The target, a bacterial DUF3775 domain-containing protein: MNTRDSLQQFGLVPKDEDLPRIRDLLAHEADRERKGDGREDDLALLCCVQLFSKAMDEDVLRIWDAKSSGFDLFSSLDVQFLCGNGLQNTKDFLMKQSSEVATKALAYLKECEAAGDFEEFSAAAHLEHYRAYFGVPE

The starting design, a 90-residue minibinder: GRAARRAALKLMFTDLLEYIAKILQNEAEAKGNPSSAAVFLYKRGKQSFRHASQKFEKELKKADITEEDKAELQARLDELKKQHDELIAQ

A model of the two together, with the target as the first chain:
């Protein structure tokens, strides 16, 4: 499944029943990134937007896994995608996780906050920009 | 051998510099466009450039290559940072 197929089939704000497929697509792209294999253009990005729109806490670490999987995705996937349920809610969620992975994600999130990445941030506004990005004529 | 691995690492960092340069190019292209989509892409590009530069520097410090090669690669990144600062200042 490529990016166009996913957008056509699932939209930017997918149904709950489609989330398992989107999670699998994102994990597959993260695996490609770790292995240095070719990835589908913007597919990891689209998966993150779709998961971000649904704002489920369990997807925070899935998005972080993809973002941290290699240089390209670390650079191209917005840290804001961790915060579909809001910056403070994401911090609270990560603090409750007792894993090293969550600790690293929280430290990075705080670093990005200190750098100004969340000035005037709202999940709704962030999603709207991606609606424009992906909704532009093919 | 070690010499071959060091040569491969240097090529990897050269490829990463080309990627960071592409982020800068895309950012510059977005800045000239007043549409709300382009304004967003410009802001995202600034963030992406910082993230990529930070990751590059962290990986460079850990790399098993000579200090001379690290300094050369860092100088090439510093030139890109200078160009990025100039873009921002426009």
């Amino acid at each position: 499944m490529n990016t166009r197929d996913s957008l056509q089939q699932f939209g930017l704000v997918p149904k709950d029943e489609d989330l398992p497929r989107i999670r699998d697509l994102l994990a597959h792209e993260a695996d490609r990134e770790r292995k240095g294999d070719g990835r589908e253009d913007d597919l990891a990005l689209l998966c993150c937007v779709q998961l971000f729109s649904k704002a489920m806490d369990e997807d925070v670490l899935r998005i972080w896994d993809a973002k941290s999987s290699g240089f390209d995705l670390f650079s191209s996937l917005d840290v804001q995608f961790l915060c579909g349920n809001g910056l403070q809610n994401t911090k609270d969620f990560l603090m409750k996780q007792s894993s090293e992975v969550a600790t690293k994600a929280l430290a990075y999130l705080k670093e990005c906050e200190a750098a100004g990445d969340f000035e005037e941030f709202s999940a709704a506004a962030h999603l709207e920009h991606y609606r424009a990005y992906f909704g532009v004529p093919e | 051998g070690r010499a071959a691995r060091r040569a491969a690492l240097k090529l990897m960092f050269t490829d990463l510099l080309e990627y960071i340069a592409k982020i800068l190019q895309n950012e510059a292209e977005a800045k000239g466009n007043p549409s709300s989509a382009a304004v967003f892409l410009y802001k995202r590009g600034k963030q992406s450039f910082r993230h990529a530069s930070q990751k590059f520097e962290k990986e460079l410090k850990k790399a098993d290559i000579t200090e001379e090669d690290k300094a050369e690669l860092q100088a090439r990144l510093d030139e890109l940072k200078k160009q990025h600062d100039e873009l921002i200042a426009q």

The site was mostly helical. At one end, the target's F71 met L16, Y19 and I20 from the binder's first helix, and A52 and K55 from its second. That second helix also ran past the target's F74 and Y108, crossed a polar stretch that included S75, D78, Q80 and D117, and reached H129 and Y130.

All structures and binding effects described here came from computation, not from experiment. Each round made one or more swaps in the parent, meaning the best design up to that point.

Round 1 tried K55F in the second helix, where the lysine rested against the target's F71 and F74. Where this swap was made, predicted affinity was preserved, and the parent stayed. The phenylalanine kept both neighbors and also reached the target's G70, while binder R44 gained a hydrogen bond to the backbone of target S76. The extra contacts brought no clear benefit in this design.

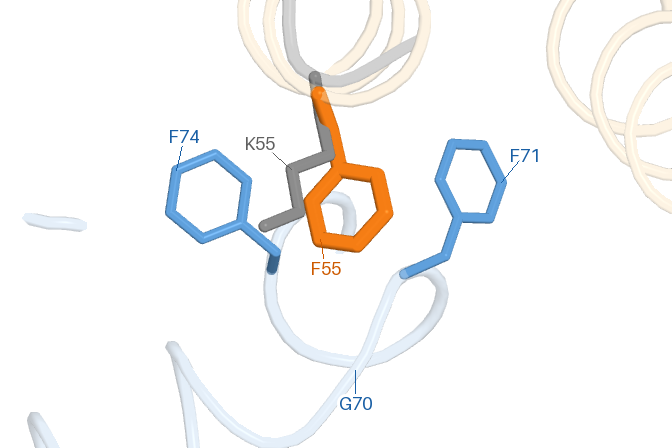
K55F beside the target's G70, F71 and F74, with the old side chain in gray, the new one in orange and target residues in blue. Dashes in these pictures mark polar contacts in a single prediction; the text follows the consensus of the predictions, so the two can differ.

Round 2 made L16V, shortening a first-helix side chain that lay against the target's F71. After the swap, modelled affinity held, and the parent kept its leucine. Valine still reached F71, suggesting that this contact did not need leucine's full length.

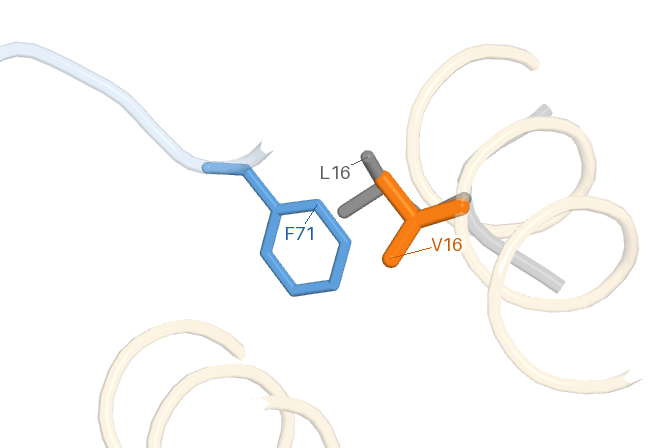
L16V next to the target's F71.

Round 3 tested F56R, at a second-helix position that only grazed the target's F71. The variant behaved as a severely compromised binder in the prediction and was dropped. It could not be placed reliably on the target. So faint a contact hardly explains the loss, but F56 may support the binder's own hydrophobic packing, where a charge would be costly.

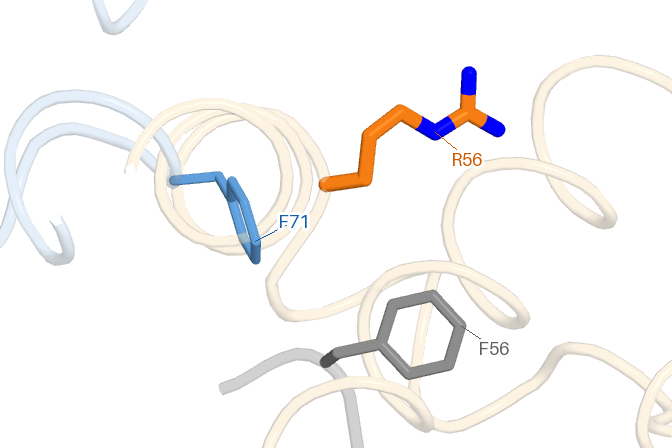
F56R laid onto the parent's pose, near the target's F71.

Round 4 combined R44A+R50K+H51Y+F56E. In the parent, R44 lay against target D78 and hydrogen-bonded to Y130, and R50 formed a salt bridge with target D117. H51 touched the target's F74 and Y108 and hydrogen-bonded to Y108 and D117, while F56 skimmed target F71. The effect on computed binding was strongly negative, and no dependable arrangement of the complex emerged. Disturbed polar contacts and another charge at position 56 were both plausible causes, but their shares could not be separated.

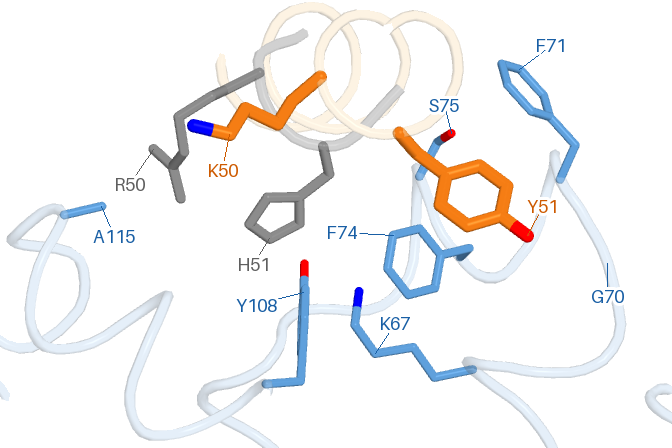
H51Y and R50K laid onto the parent's pose, among target residues including F74, Y108 and A115.

Round 5 took R50K alone, changing the residue paired with the target's D117. With lysine there, predicted affinity slipped, so arginine stayed. The salt bridge itself survived. Charge alone was apparently not enough, perhaps because arginine's broad, flat tip offers more ways to engage a carboxylate than lysine's single amine does.

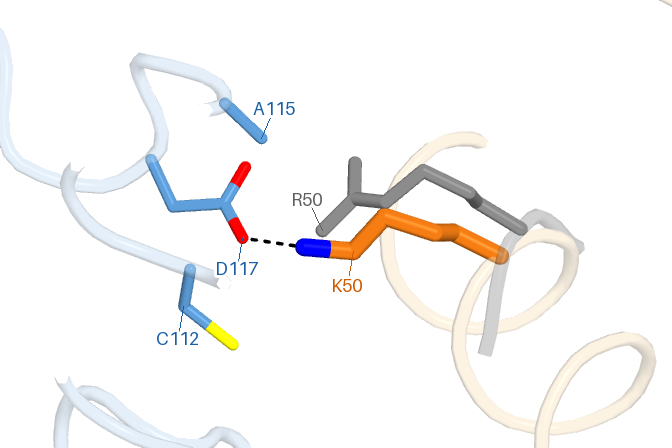
R50K with the target's C112, A115 and D117.

Round 6 introduced Q25K at a first-helix position with no lasting contact to the target. Expected affinity held after the change, which was not carried forward. The lysine found no regular partner either, as would fit a position outside the interface.

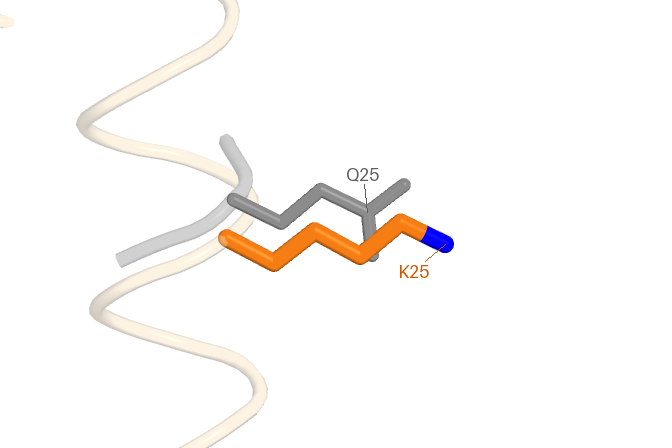
Q25K, with no target residue near enough to be drawn.

Round 7 brought together L16P+F40M+Q47H+F56D. Binder L16 touched the target's F71, and F56 brushed the same ring. F40 sat against target H129 and Y130, while Q47 hydrogen-bonded to target Q80 and leaned on D117. The variant was modelled as a much poorer binder and was set aside. Its position on the target was too uncertain to read contacts from. Proline tends to break helices, and position 56 again received a charge, so damage to the fold was a reasonable guess, though no single swap could be blamed.

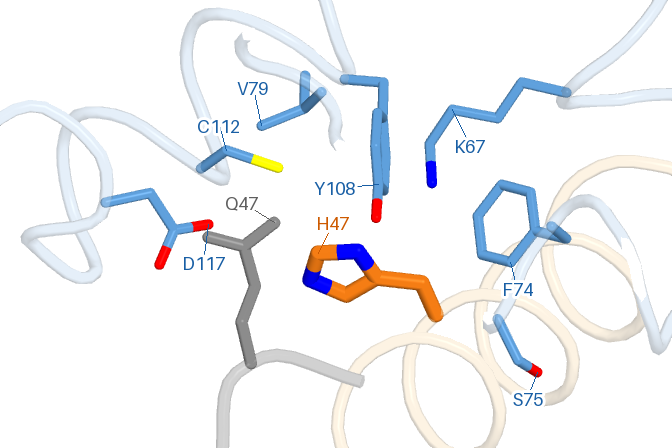
Q47H laid onto the parent's pose, with target residues including S75, V79 and D117.

Round 8 made A52G, removing a second-helix methyl group that pressed on the target's F71. The effect on predicted binding was positive, and this variant became the parent. The glycine made only a glancing contact with target S75. Glycine usually costs a helix some stability, so something presumably paid for it. One possibility is that losing the methyl let the helix settle more comfortably against the target.

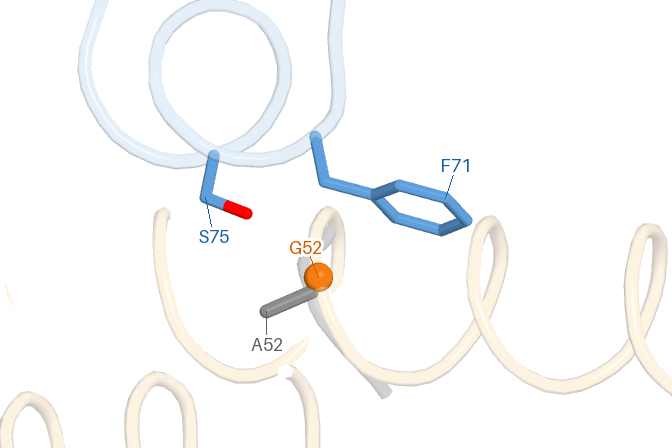
A52G beside the target's F71 and S75.

Round 9 tried F40L+L41V+K55Q+E59K along the second helix. In the new parent, F40 touched the target's H126, H129 and Y130, L41 touched its Y133, and K55 touched its F71 and F74. E59 had no consistent partner. Where these swaps were made, computed affinity fell, and none was kept.

L40 retained target H129 and Y130 but traded H126 for Y133, and V41 lost touch with the target. Q55 kept the lysine's neighbors, K59 just reached target F71, and binder Q47 added a hydrogen bond to the backbone of target V79. The smaller side chains at 40 and 41 may have covered the aromatic patch less well, but neither was tested alone.

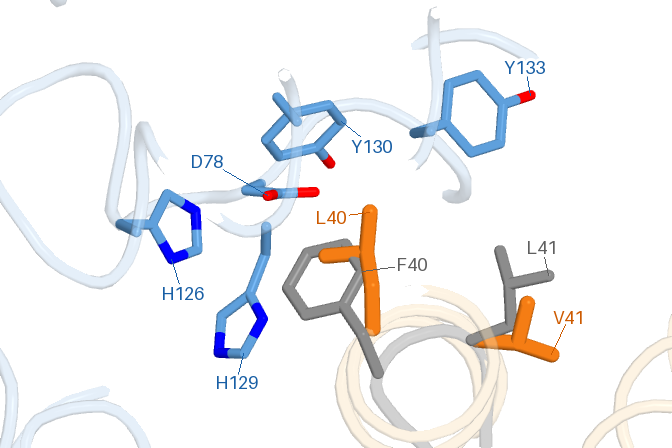
F40L and L41V with the target's D78, H126, H129, Y130 and Y133.

Round 10 returned to K55F, with the lysine still lying against the target's F71 and F74. As a result of the swap, predicted affinity increased, and F55 joined G52 in the parent. The ring contacted target G70, F71 and F74, and binder Q54 came to rest against target Y108.

The same swap had been neutral in round 1, and the two parents differed only by A52G. Positions 52 and 55 lie about a helical turn apart, so the glycine may have made room for a better fit between the rings. A swap's value can depend on what surrounds it.

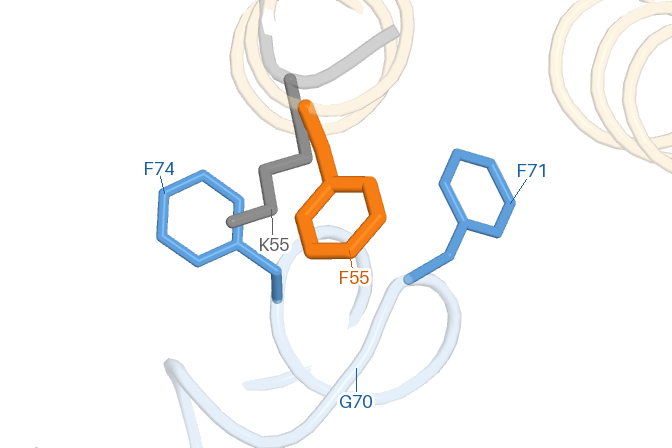
K55F against the target's G70, F71 and F74.

Round 11 combined S36Q+R50T+Q54V+F55Y. S36 lightly touched target H129, and R50 lay against target A115 while pairing with D117. Q54 rested on target Y108 and hydrogen-bonded to it and to E111, and F55 covered the target's G70, F71 and F74. The variant behaved as a compromised binder in the model, so the parent stood.

Q36 and T50 made no stable contact, V54 touched target F74 in place of the old partners, and Y55 kept the ring's neighbors. Elsewhere, binder L41 gained contact with target Y133, and R44 lost its hydrogen bond to the target's S76 backbone. The missing polar links were a likely cause, in line with the sensitivity of position 50 in round 5.

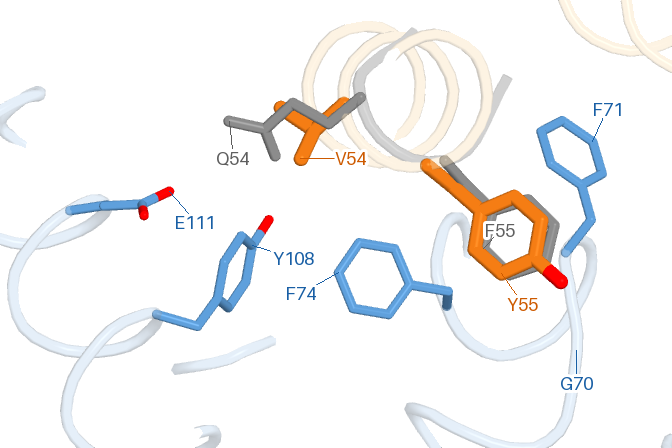
F55Y and Q54V with the target's G70, F71, F74, Y108 and E111.

Round 12 isolated F55Y, adding a hydroxyl to the ring that faced the target's G70, F71 and F74. The effect on modelled binding was neutral, and phenylalanine remained. Tyrosine touched the same residues, so either ring seemed to serve. That pointed to the other swaps, or their combination, as the source of the loss in round 11.

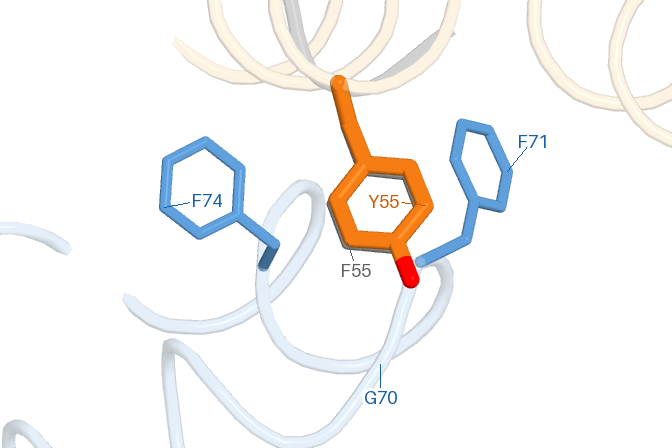
F55Y beside the target's G70, F71 and F74.

Round 13 made L16Q, placing a polar side chain where leucine met the target's F71. With this swap, predicted affinity climbed sharply, and Q16 passed into the parent. The glutamine still lay against F71, and binder Y19 regained contact with target S75. These small changes did not account for so large a gain. Since valine had been neutral here in an earlier parent, glutamine's reach and water-friendly tip may have suited a partly exposed position.

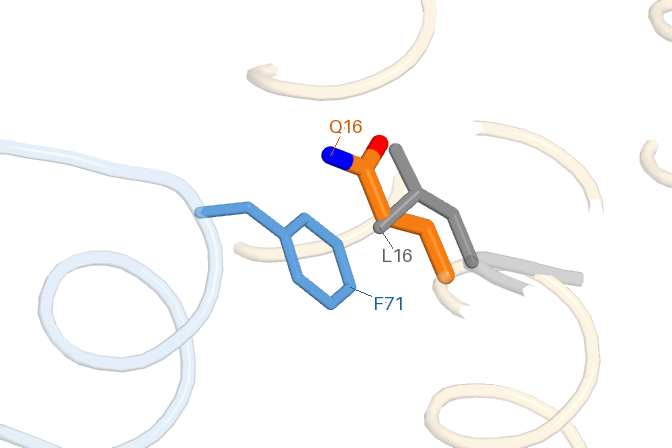
L16Q next to the target's F71.

Round 14 tested F40W, enlarging the ring that sat against the target's H126, H129 and Y130. Following the swap, computed affinity held, and the parent was unchanged. Tryptophan touched H129 and Y130 but not H126, so its larger surface apparently added no useful packing.

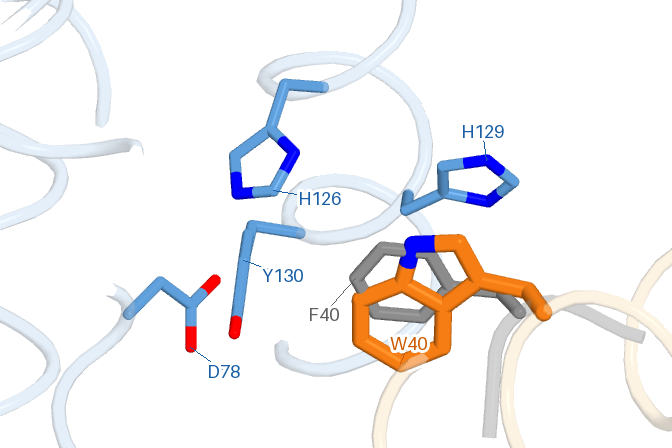
F40W with the target's D78, H126, H129 and Y130.

Round 15 tried Q54M, replacing a glutamine that both rested on the target's Y108 and hydrogen-bonded to it. The variant was predicted to be a weaker binder and was not kept. Methionine preserved the packing but lost the hydrogen bond. Because the two side chains are similar in size, the polar amide was probably what mattered.

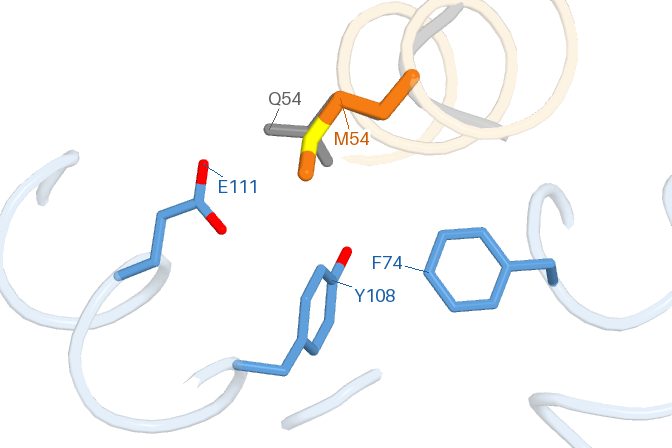
Q54M near the target's F74, Y108 and E111.

Round 16 combined Y19K+A30V+A37M+R44K. In the parent, Y19 touched the target's F71 and S75, while neither A30 nor A37 had a regular partner. R44 formed a salt bridge with target D78 and hydrogen-bonded to Y130 and the S76 backbone. The effect on expected binding was positive, and all four swaps entered the parent.

K19 lay along the target's F71 and D72 and formed a salt bridge with the latter, a natural role for a greasy stem with a charged tip. M37 reached target H129 and A132, and neighboring binder S36 gained a hydrogen bond to H129. K44 kept the arginine's interactions, and V30 stayed out of contact. The new charge pair and added packing were plausible contributors, but the gain belonged to the set as a whole.

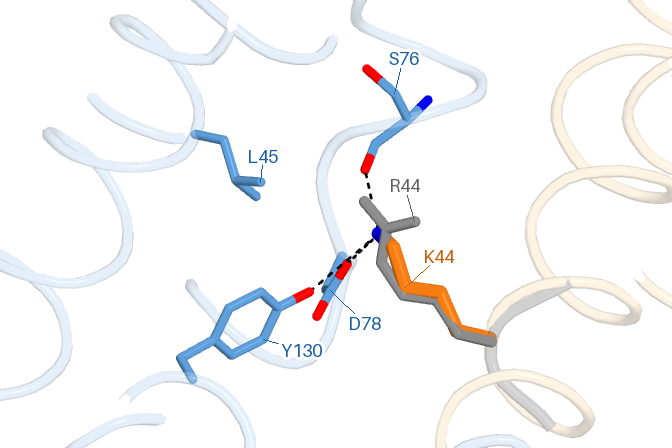
R44K with the target's L45, S76, D78 and Y130.

Round 17 made S36Q, lengthening the residue that hydrogen-bonded to the target's H129. Where this swap was made, predicted affinity was about the same, and serine stayed. The glutamine found no lasting partner, and binder M37 also lost its contact with H129. Those particular contacts therefore seemed to contribute little.

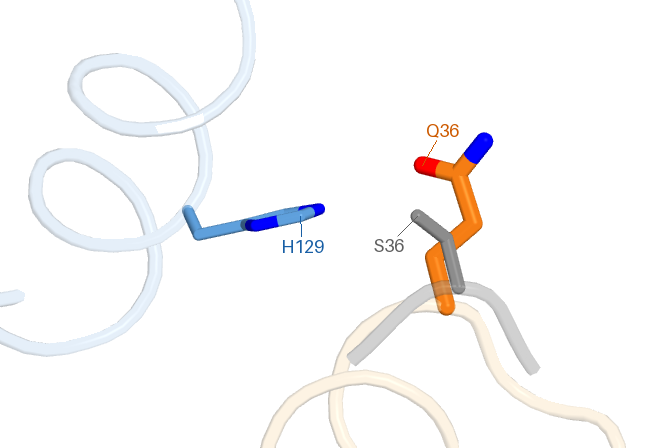
S36Q beside the target's H129.

The best design overall came from round 16. It carried L16Q+Y19K+A30V+A37M+R44K+A52G+K55F and was predicted to bind far better than the start, with a confidently modelled interface.

Its sequence: GRAARRAALKLMFTDQLEKIAKILQNEAEVKGNPSSMAVFLYKKGKQSFRHGSQFFEKELKKADITEEDKAELQARLDELKKQHDELIAQ

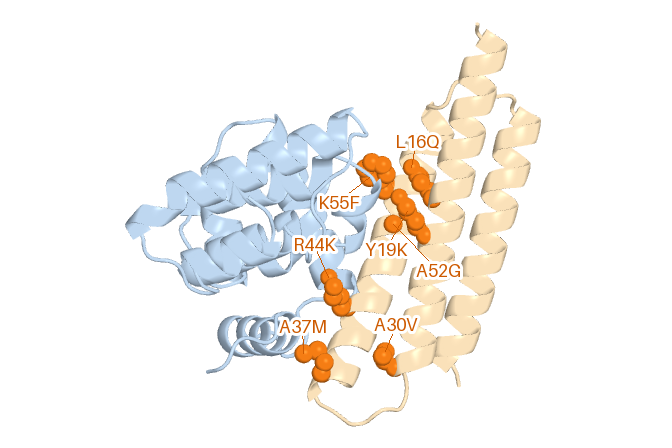
The whole final complex, with the target in pale blue, the binder in pale orange and the side chains that differ from the start as orange spheres.

For this target, the predictions favored a close but uncrowded fit around its F71 and F74. On the binder, that meant glutamine at 16, the retained isoleucine at 20 and glycine at 52. Once that glycine was present, an aromatic ring at 55 helped, with phenylalanine and tyrosine about equal. Lysine at 19, facing target D72, was part of a favorable combination.

Across the polar middle, the models favored positive side chains opposite the target's aspartates: lysine or arginine at binder position 44 for D78, and arginine in particular at 50 for D117. Glutamine at 54 supplied a hydrogen bond to target Y108. The best design also kept Q47 bonded to target Q80, S48 to the target's S75 backbone, and H51 to its K67, Y108 and D117, though none of these was varied alone. At the target's H129 and Y130, either phenylalanine or tryptophan served at binder position 40, with methionine at 37 alongside.

The predictions argued against trading the binder's R50 for lysine or its Q54 for a nonpolar residue, and, less directly, against shrinking positions 40 and 41 or putting proline in the first helix. Their strongest warning concerned binder F56. It hardly met the target, yet every variant that put a charge there was predicted to bind far worse.